Client: The target is the medium/long-chain acyl-CoA thioesterase YigI from Gammaproteobacteria.

Target sequence: MGFELVEAGPGSMHGRMVIRDDFMTPIGNMHGGVLSAFCDHMLGTVCYSAMKPGQWAATAEFKINLTAPVVGGVVDAYAEIVNLSRTMAVVRIDLHNNDRVCAVVQGTVMIRDPKPKA

Starting minibinder: DFHLLQQFIEKWNQIDSPEEHKKLAEEYIKKGKKYTDEEIKKNNASEEEKKEYFREYRATKKMINIMLENI

The predicted pose of the binder on its target:
Amino acid sequence: MGFELVEAGPGSMHGRMVIRDDFMTPIGNMHGGVLSAFCDHMLGTVCYSAMKPGQWAATAEFKINLTAPVVGGVVDAYAEIVNLSRTMAVVRIDLHNNDRVCAVVQGTVMIRDPKPKA
Amino acid sequence: DFHLLQQFIEKWNQIDSPEEHKKLAEEYIKKGKKYTDEEIKKNNASEEEKKEYFREYRATKKMINIMLENI
């Protein structure tokens, strides 16, 4: 899928996706499924910057509000954990296509403890 | 790069000791540098392309170090 890591911080990440032609619909904008896959990847990965070792991140849900069509170039995703508890994280992602806001995302990620050994 | 970081996270999740986490982090920081140097050579990278490869390596290294700090 060509996802790149641009920058990381505690509770934050900047990822980038280079747009390929096979990501595009016949009408010339990007398939929503491709954007969804990138968002899910960002949601899970950013949580590792704040979780304790041995914890797992599992996406429970997220919503994408599309604000502009994605037509080519790159998509930049800026993910931030906006709330973290023992069992879940709320993550916001702002997406830009060539420096224009193209989507806003909020998602819930479940934080799982490792299973106790018997 | 995300591919390398994802491999790191997958192995990280299989380990349950701080000593092994530290060893894995050292391994993957070293792997990241080697991978970056190899990609620069393989693609005959321009100076601008080299800057992008090194930026991604530094971001990956920073993420790995952040995860270590949470031990």
């Amino acid at each position: 899928m060509g996802f790149e890591l641009v920058e990381a911080g505690p509770g934050s990440m900047h990822g980038r996706m280079v747009i390929r032609d096979d990501f595009m619909t016949p009408i010339g904008n990007m398939h929503g499924g491709v954007l969804s896959a990138f968002c899910d990847h960002m949601l899970g990965t950013v949580c590792y910057s704040a979780m304790k070792p041995g914890q797992w991140a599992a996406t429970a849900e997220f919503k994408i509000n599309l604000t502009a069509p994605v037509v080519g170039g790159v998509v930049d995703a800026y993910a931030e954990i906006v709330n973290l508890s023992r069992t879940m994280a709320v993550v916001r992602i702002d997406l830009h296509n060539n420096d224009r806001v193209c989507a806003v995302v909020q998602g819930t990620v479940m934080i799982r403890d490792p299973k106790p050994k018997a | 790069d995300f591919h390398l970081l994802q491999q790191f996270i997958e192995k990280w999740n299989q380990i349950d000791s701080p000593e092994e986490h530290k060893k894995l982090a050292e391994e993957y920081i070293k792997k990241g540098k080697k991978y970056t140097d190899e990609e620069i050579k393989k693609n005959n990278a321009s100076e601008e392309e080299k800057k992008e490869y090194f930026r991604e390596y530094r971001a990956t290294k920073k993420m790995i170090n952040i995860m270590l700090e949470n031990i």

Consultant: All structures and binding outcomes here are computed rather than measured.

Client: What does the binder mutation G32A do?

Consultant: Gly32, in helix 2, has no lasting target contact. The variant scores level with the start, which remains the reference. Alanine makes no stable contact either, probably explaining the tie.

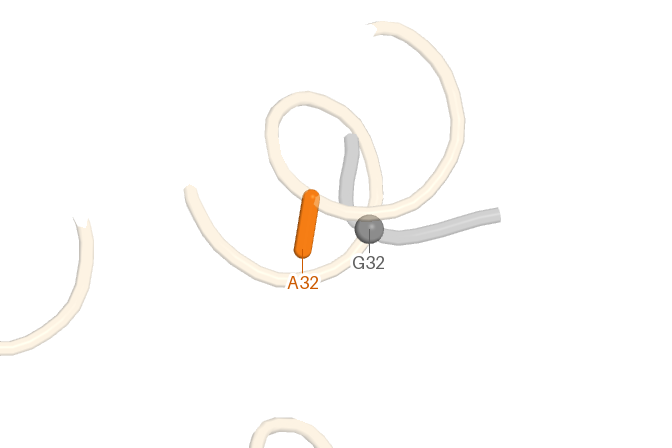
G32A, with no target residue near enough to draw; close-ups show old side chains gray, new ones orange and target residues blue. Dashes in these pictures mark polar contacts in a single prediction; the text goes by what most predictions agree on, which may be fewer bonds.

Client: And L5M+I66Y?

Consultant: In helix 1, binder Leu5 grazes target Leu5 and Thr45; in helix 3, Ile66 rests on target Gly9, Pro10 and Ser49. Predicted affinity is far lower. Met5 holds no contact, while Tyr66 keeps isoleucine's partners. Binder Lys62 loses its hold on target Ala8, perhaps displaced by the bulky ring.

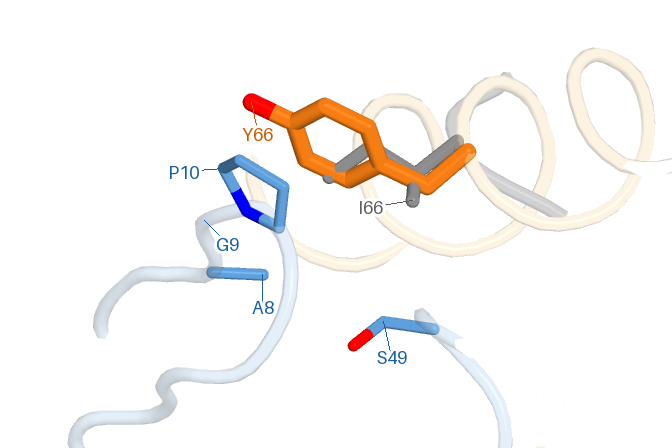
I66Y beside target Ala8, Gly9, Pro10 and Ser49.

Client: What about K34E+M63F?

Consultant: Lys34, in helix 2, lies outside the interface; Met63, in helix 3, meets target Ala8, Tyr48 and Ser49. Predicted affinity is essentially unchanged, so the reference stays. Glu34 engages nothing, and the larger Phe63 adds target Thr45 without evident benefit.

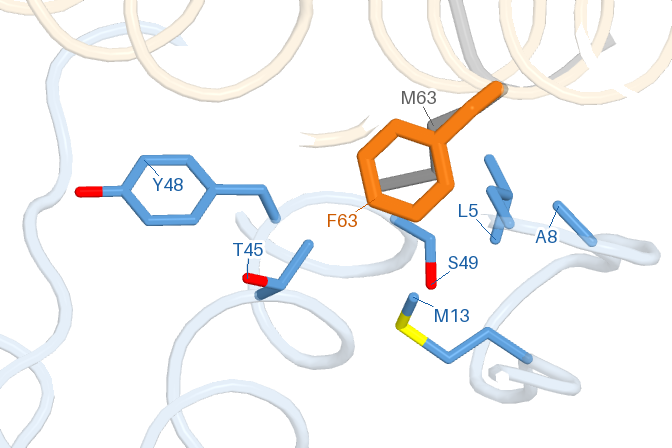
M63F among target Ala8, Thr45, Tyr48 and Ser49.

Client: How does D16Y+R55F fare?

Consultant: The binder's loop residue Asp16 forms a salt bridge with target Lys117. Arg55, in helix 3, lies against target Val6, near the like-charged Arg16. This step scores far below the reference. No reliable binding geometry emerges; losing the salt bridge is one possible cause.

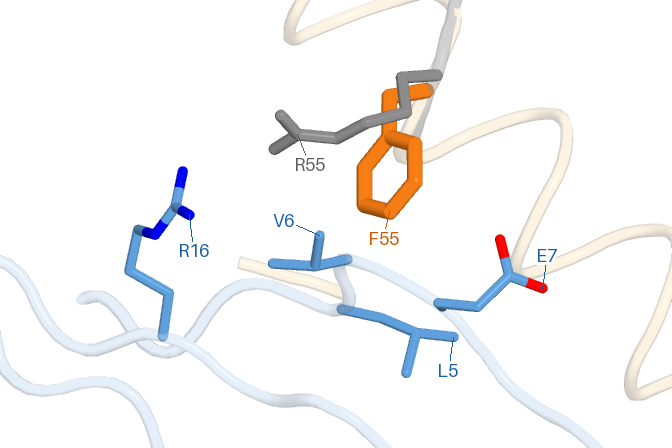
R55F overlaid on the reference pose, near target Val6 and Arg16.

Client: What happens with L5K+T60I?

Consultant: Binder Leu5 brushes target Leu5 and Thr45, and Thr60, in helix 3, just reaches that same leucine. The pair is computed to be strongly unfavorable. The binder's placement becomes uncertain, possibly because lysine brings charge beside a hydrophobic patch.

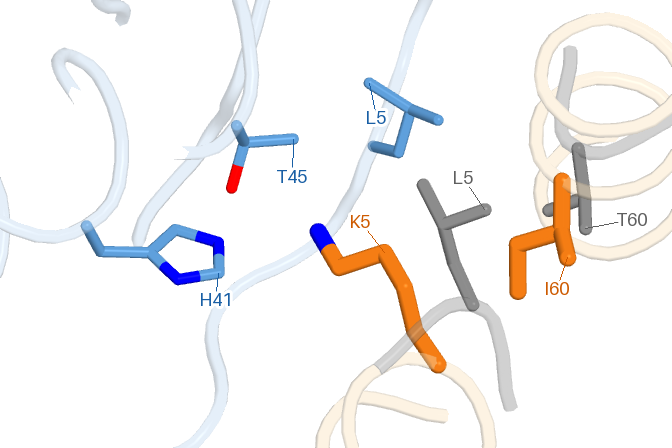
L5K+T60I with target Leu5, His41 and Thr45.

Client: And H21Y?

Consultant: His21, in helix 2, only skims target Pro53. Predicted affinity is higher, and this becomes the reference. Tyr21 now packs against that proline. Aromatic faces pair well with proline rings, which plausibly explains the gain.

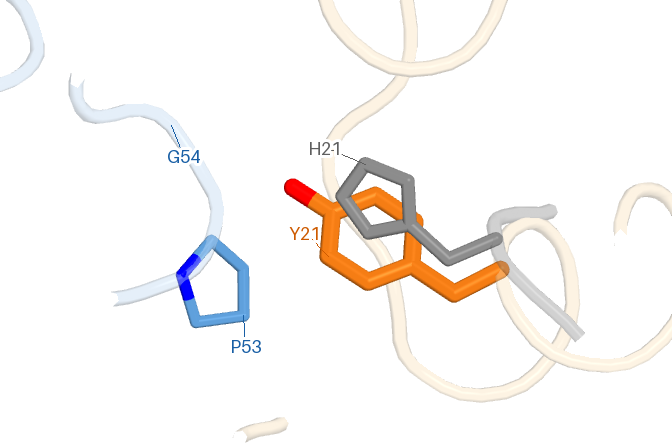
H21Y beside target Pro53 and Gly54.

Client: What about R55E+E56I?

Consultant: In helix 3, Arg55 contacts target Val6, while Glu56 leans on target Glu4 and hydrogen-bonds to the backbone of target Leu5. The variant scores far below the reference, with no dependable pose. Isoleucine's side chain cannot make that bond, and Glu55 may be repelled by the target's acidic strand.

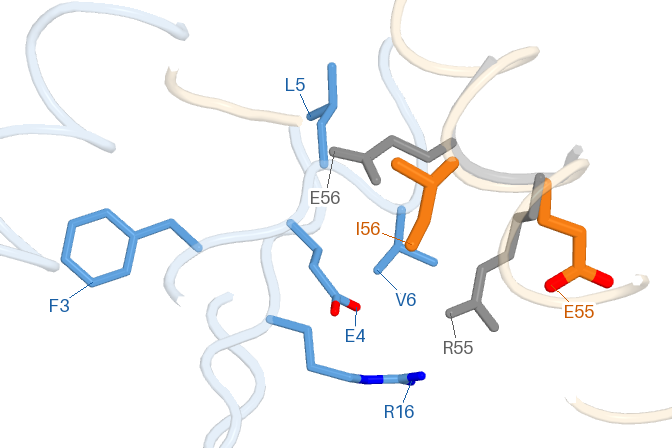
R55E+E56I near target Glu4, Leu5, Val6 and Arg16.

Client: How does D1S+F54W+E56D+M63F compare?

Consultant: The binder's terminal Asp1 grazes target Phe3, and Phe54, in helix 3, has no regular partner. Glu56 contacts target Glu4 and Leu5; Met63 meets target Ala8, Tyr48 and Ser49. The step scores above the reference, and all four mutations carry forward.

Ser1 and Trp54 make no lasting contact. The shorter Asp56 keeps only the backbone hydrogen bond, and Phe63 adds target Thr45 and Val46. Binder Arg55 gains a salt bridge to target Glu4, although binder Phe2, Gln6 and Trp12 stop packing against target Glu4, His41 and Pro53, respectively. Fuller packing at 63 and the new bridge may help, but M63F brings no gain alongside K34E, so no single mutation earns the credit.

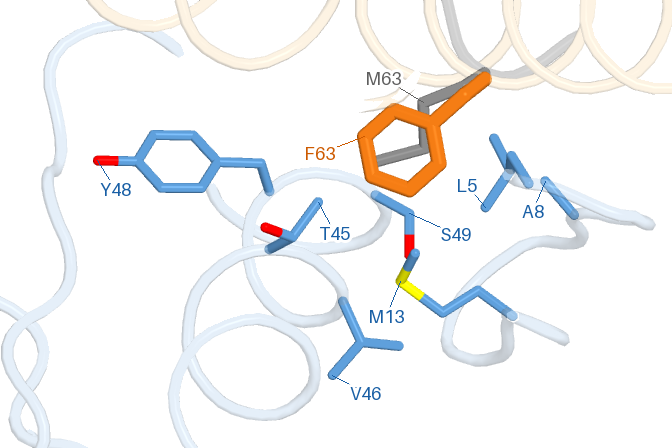
M63F among target Ala8, Thr45, Val46, Tyr48 and Ser49.

Client: What does R55N do?

Consultant: Binder Arg55 now pairs with target Glu4 and rests on Val6, near Arg16. The mutation is computed to be unfavorable. Asn55 hydrogen-bonds to the backbone of target Val6, apparently too little to replace the bridge and packing, even with the like-charge pairing gone.

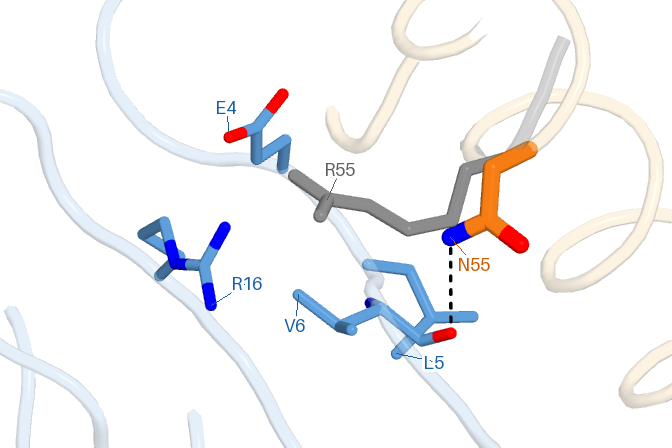
R55N beside target Glu4, Val6 and Arg16.

Client: And N13D+F63V+M67L+I71K?

Consultant: Asn13 in helix 1 and Phe63 and Met67 in helix 3 all touch target Tyr48, with Asn13 also hydrogen-bonding to it. The binder's terminal Ile71 sits on target Pro53. Predicted affinity is much lower, and the complex has no trustworthy arrangement. Disturbing so much around target Tyr48 is a plausible cause.

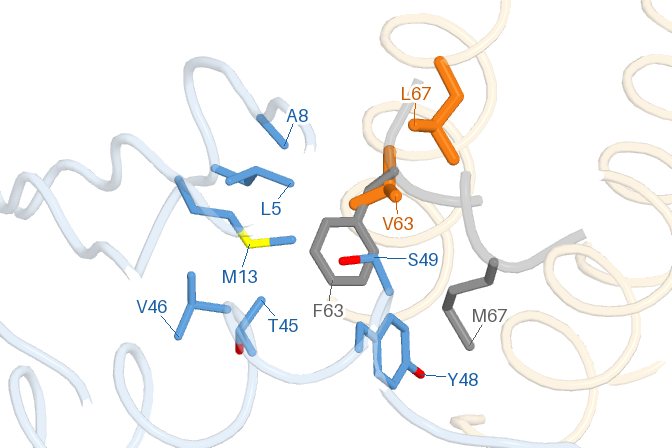
F63V+M67L near target Ala8, Thr45, Tyr48 and Ser49.

Client: What comes of Q6R+I71V?

Consultant: Gln6, in helix 1, hydrogen-bonds to target Thr45, and Ile71 contacts target Pro53. This pair is computed to be favorable and becomes the reference. Arg6 and Val71 preserve those interactions, while binder Leu5 settles against target Thr45. That closer fit may contribute, though the contacts do not reveal which mutation matters.

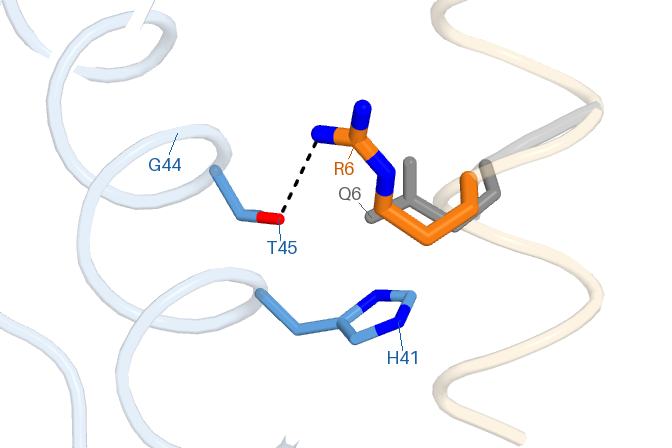
Q6R with target His41, Gly44 and Thr45.

Client: How about T60F+K62Y+F63V+V71E?

Consultant: Thr60 skims target Leu5. Lys62, also in helix 3, forms a salt bridge with target Glu7 and both touches and hydrogen-bonds to target Ala8. Phe63 spans that alanine and the target helix; Val71 meets target Pro53. The variant scores far below the reference and cannot be placed reliably. Losing the bridge, shrinking residue 63 or putting charge against the proline could each hurt.

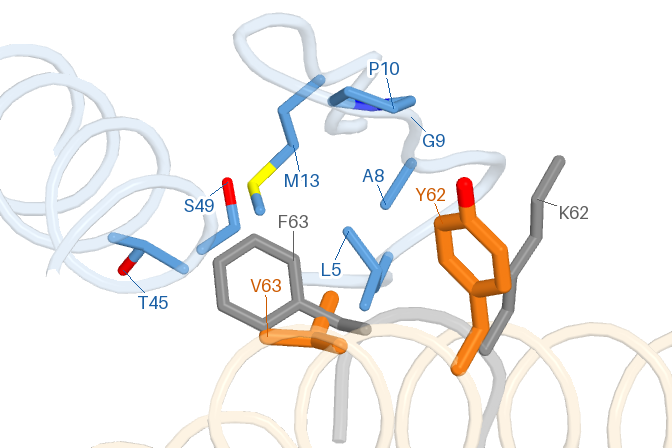
K62Y+F63V near target Ala8, Gly9, Pro10 and Thr45.

Client: And F2W+L5V+Y21L+K62E?

Consultant: Phe2, in helix 1, nestles among target Phe3, Met13, His41, Met42 and Thr45. Binder Leu5 touches target Thr45, Tyr21 contacts target Pro53 and hydrogen-bonds to the Gly54 backbone, and Lys62 holds target Glu7 and Ala8. Here predicted affinity is far lower.

Trp2 adds target Glu4 and Leu5, but Val5 makes only glancing contact, Leu21 loses the hydrogen bond, and Glu62 hardly reaches target Ala8. Binder Phe63 trades target Val46 and Tyr48 for Met13. The charge reversal near target Glu7 is a likely contributor, though it is not isolated.

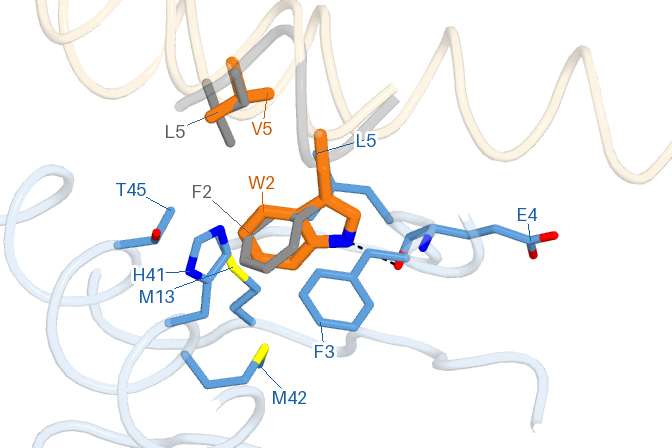
F2W+L5V among target Phe3, Met13, His41, Met42 and Thr45.

Client: What does K23A+E27K change?

Consultant: Lys23 and Glu27, in helix 2, have no persistent target partners. The step scores about even with the reference and is not kept. Neither replacement engages the target, which probably explains why these charges matter little.

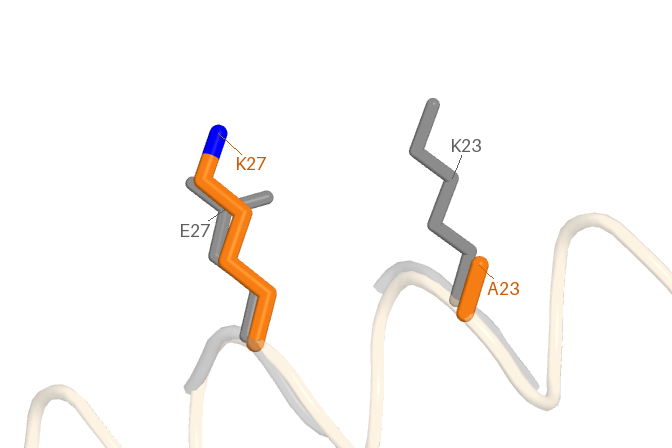
K23A+E27K, with no target residue close enough to show.

Client: What about A59E+M67Q?

Consultant: In helix 3, Ala59 lies against target Leu5, Val6 and Glu7, and Met67 against target Tyr48. The pair is computed to be highly unfavorable, leaving no credible pose. Glutamate may crowd the strand and repel target Glu7, while glutamine offers the tyrosine a less hydrophobic partner.

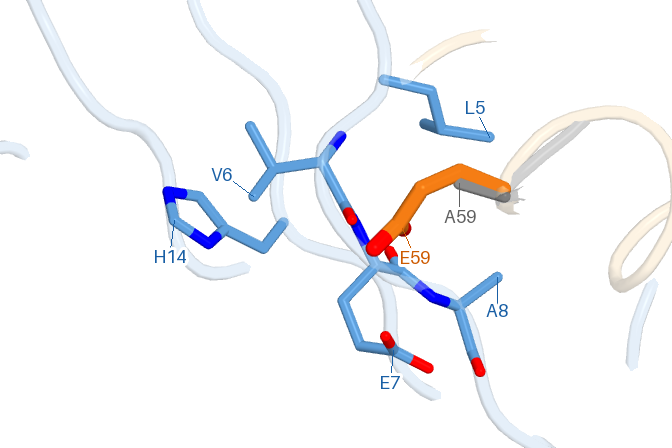
A59E overlaid on the reference pose, beside target Leu5, Val6 and Glu7.

Client: And L5N+R6K+I9E+F63Y?

Consultant: Binder Leu5 and Arg6 contact target Thr45. Ile9, also in helix 1, rests on target Tyr48, and Phe63 touches both target residues. The variant scores far below the reference, with its binding geometry unresolved. Making three hydrophobic positions more polar probably carries a cost, since polar groups must shed water to be buried.

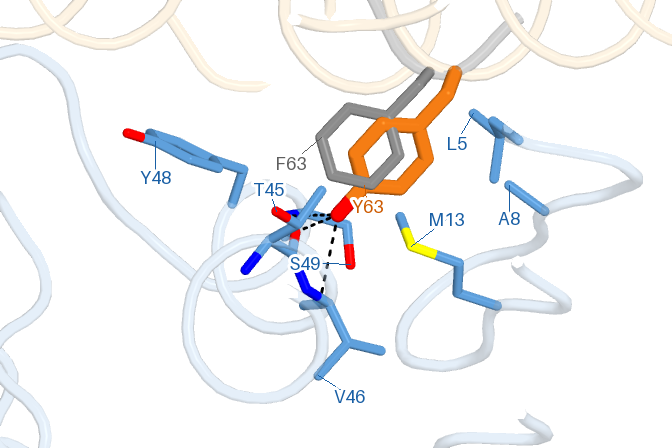
F63Y among target Ala8, Thr45, Val46, Tyr48 and Ser49.

Client: Which design comes out best overall?

Consultant: The one carrying D1S+Q6R+H21Y+F54W+E56D+M63F+I71V. Its predicted affinity is far higher than the start's, and its interface is modelled with confidence.

Final sequence: SFHLLRQFIEKWNQIDSPEEYKKLAEEYIKKGKKYTDEEIKKNNASEEEKKEYWRDYRATKKFINIMLENV

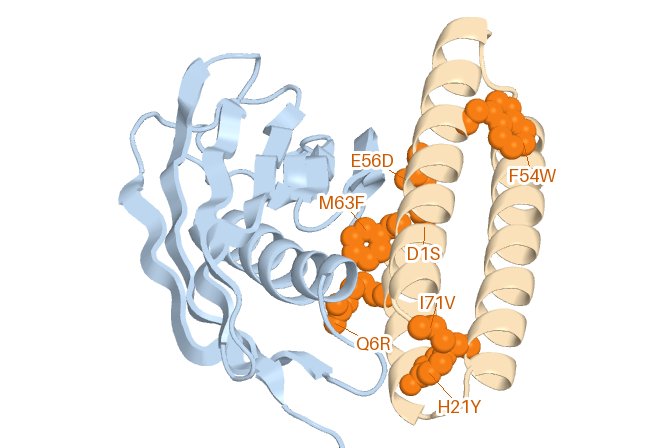
The whole final complex, target pale blue and binder pale orange, with side chains that differ from the start as orange spheres.

Client: What does this target want from a binder?

Consultant: The predictions favor hydrophobic cover for the target helix around Thr45 and Tyr48, supplied by binder Phe2, Leu5, Ile9, Met67 and phenylalanine or methionine at 63, with hydrogen bonds from Arg6 and Asn13. Along the target strand from Glu4 to Ala8, they favor arginine at binder position 55, a hydrogen-bond acceptor at 56, a small residue at 59 and lysine at 62. Binder Ile66 covers target Gly9 and Pro10, and Asp16 pairs with target Lys117. Target Pro53 suits tyrosine at binder position 21 and an aliphatic residue at 71.

Tyr21 and Arg55 have the clearest support, from single mutations; the rest is inferred from contacts and combined changes. On that basis, the predictions favor avoiding polar replacements in the hydrophobic patch, valine at 63, extra bulk at 59, 60 or 66, and acidic residues at 55, 59 or 62, near the target's glutamates.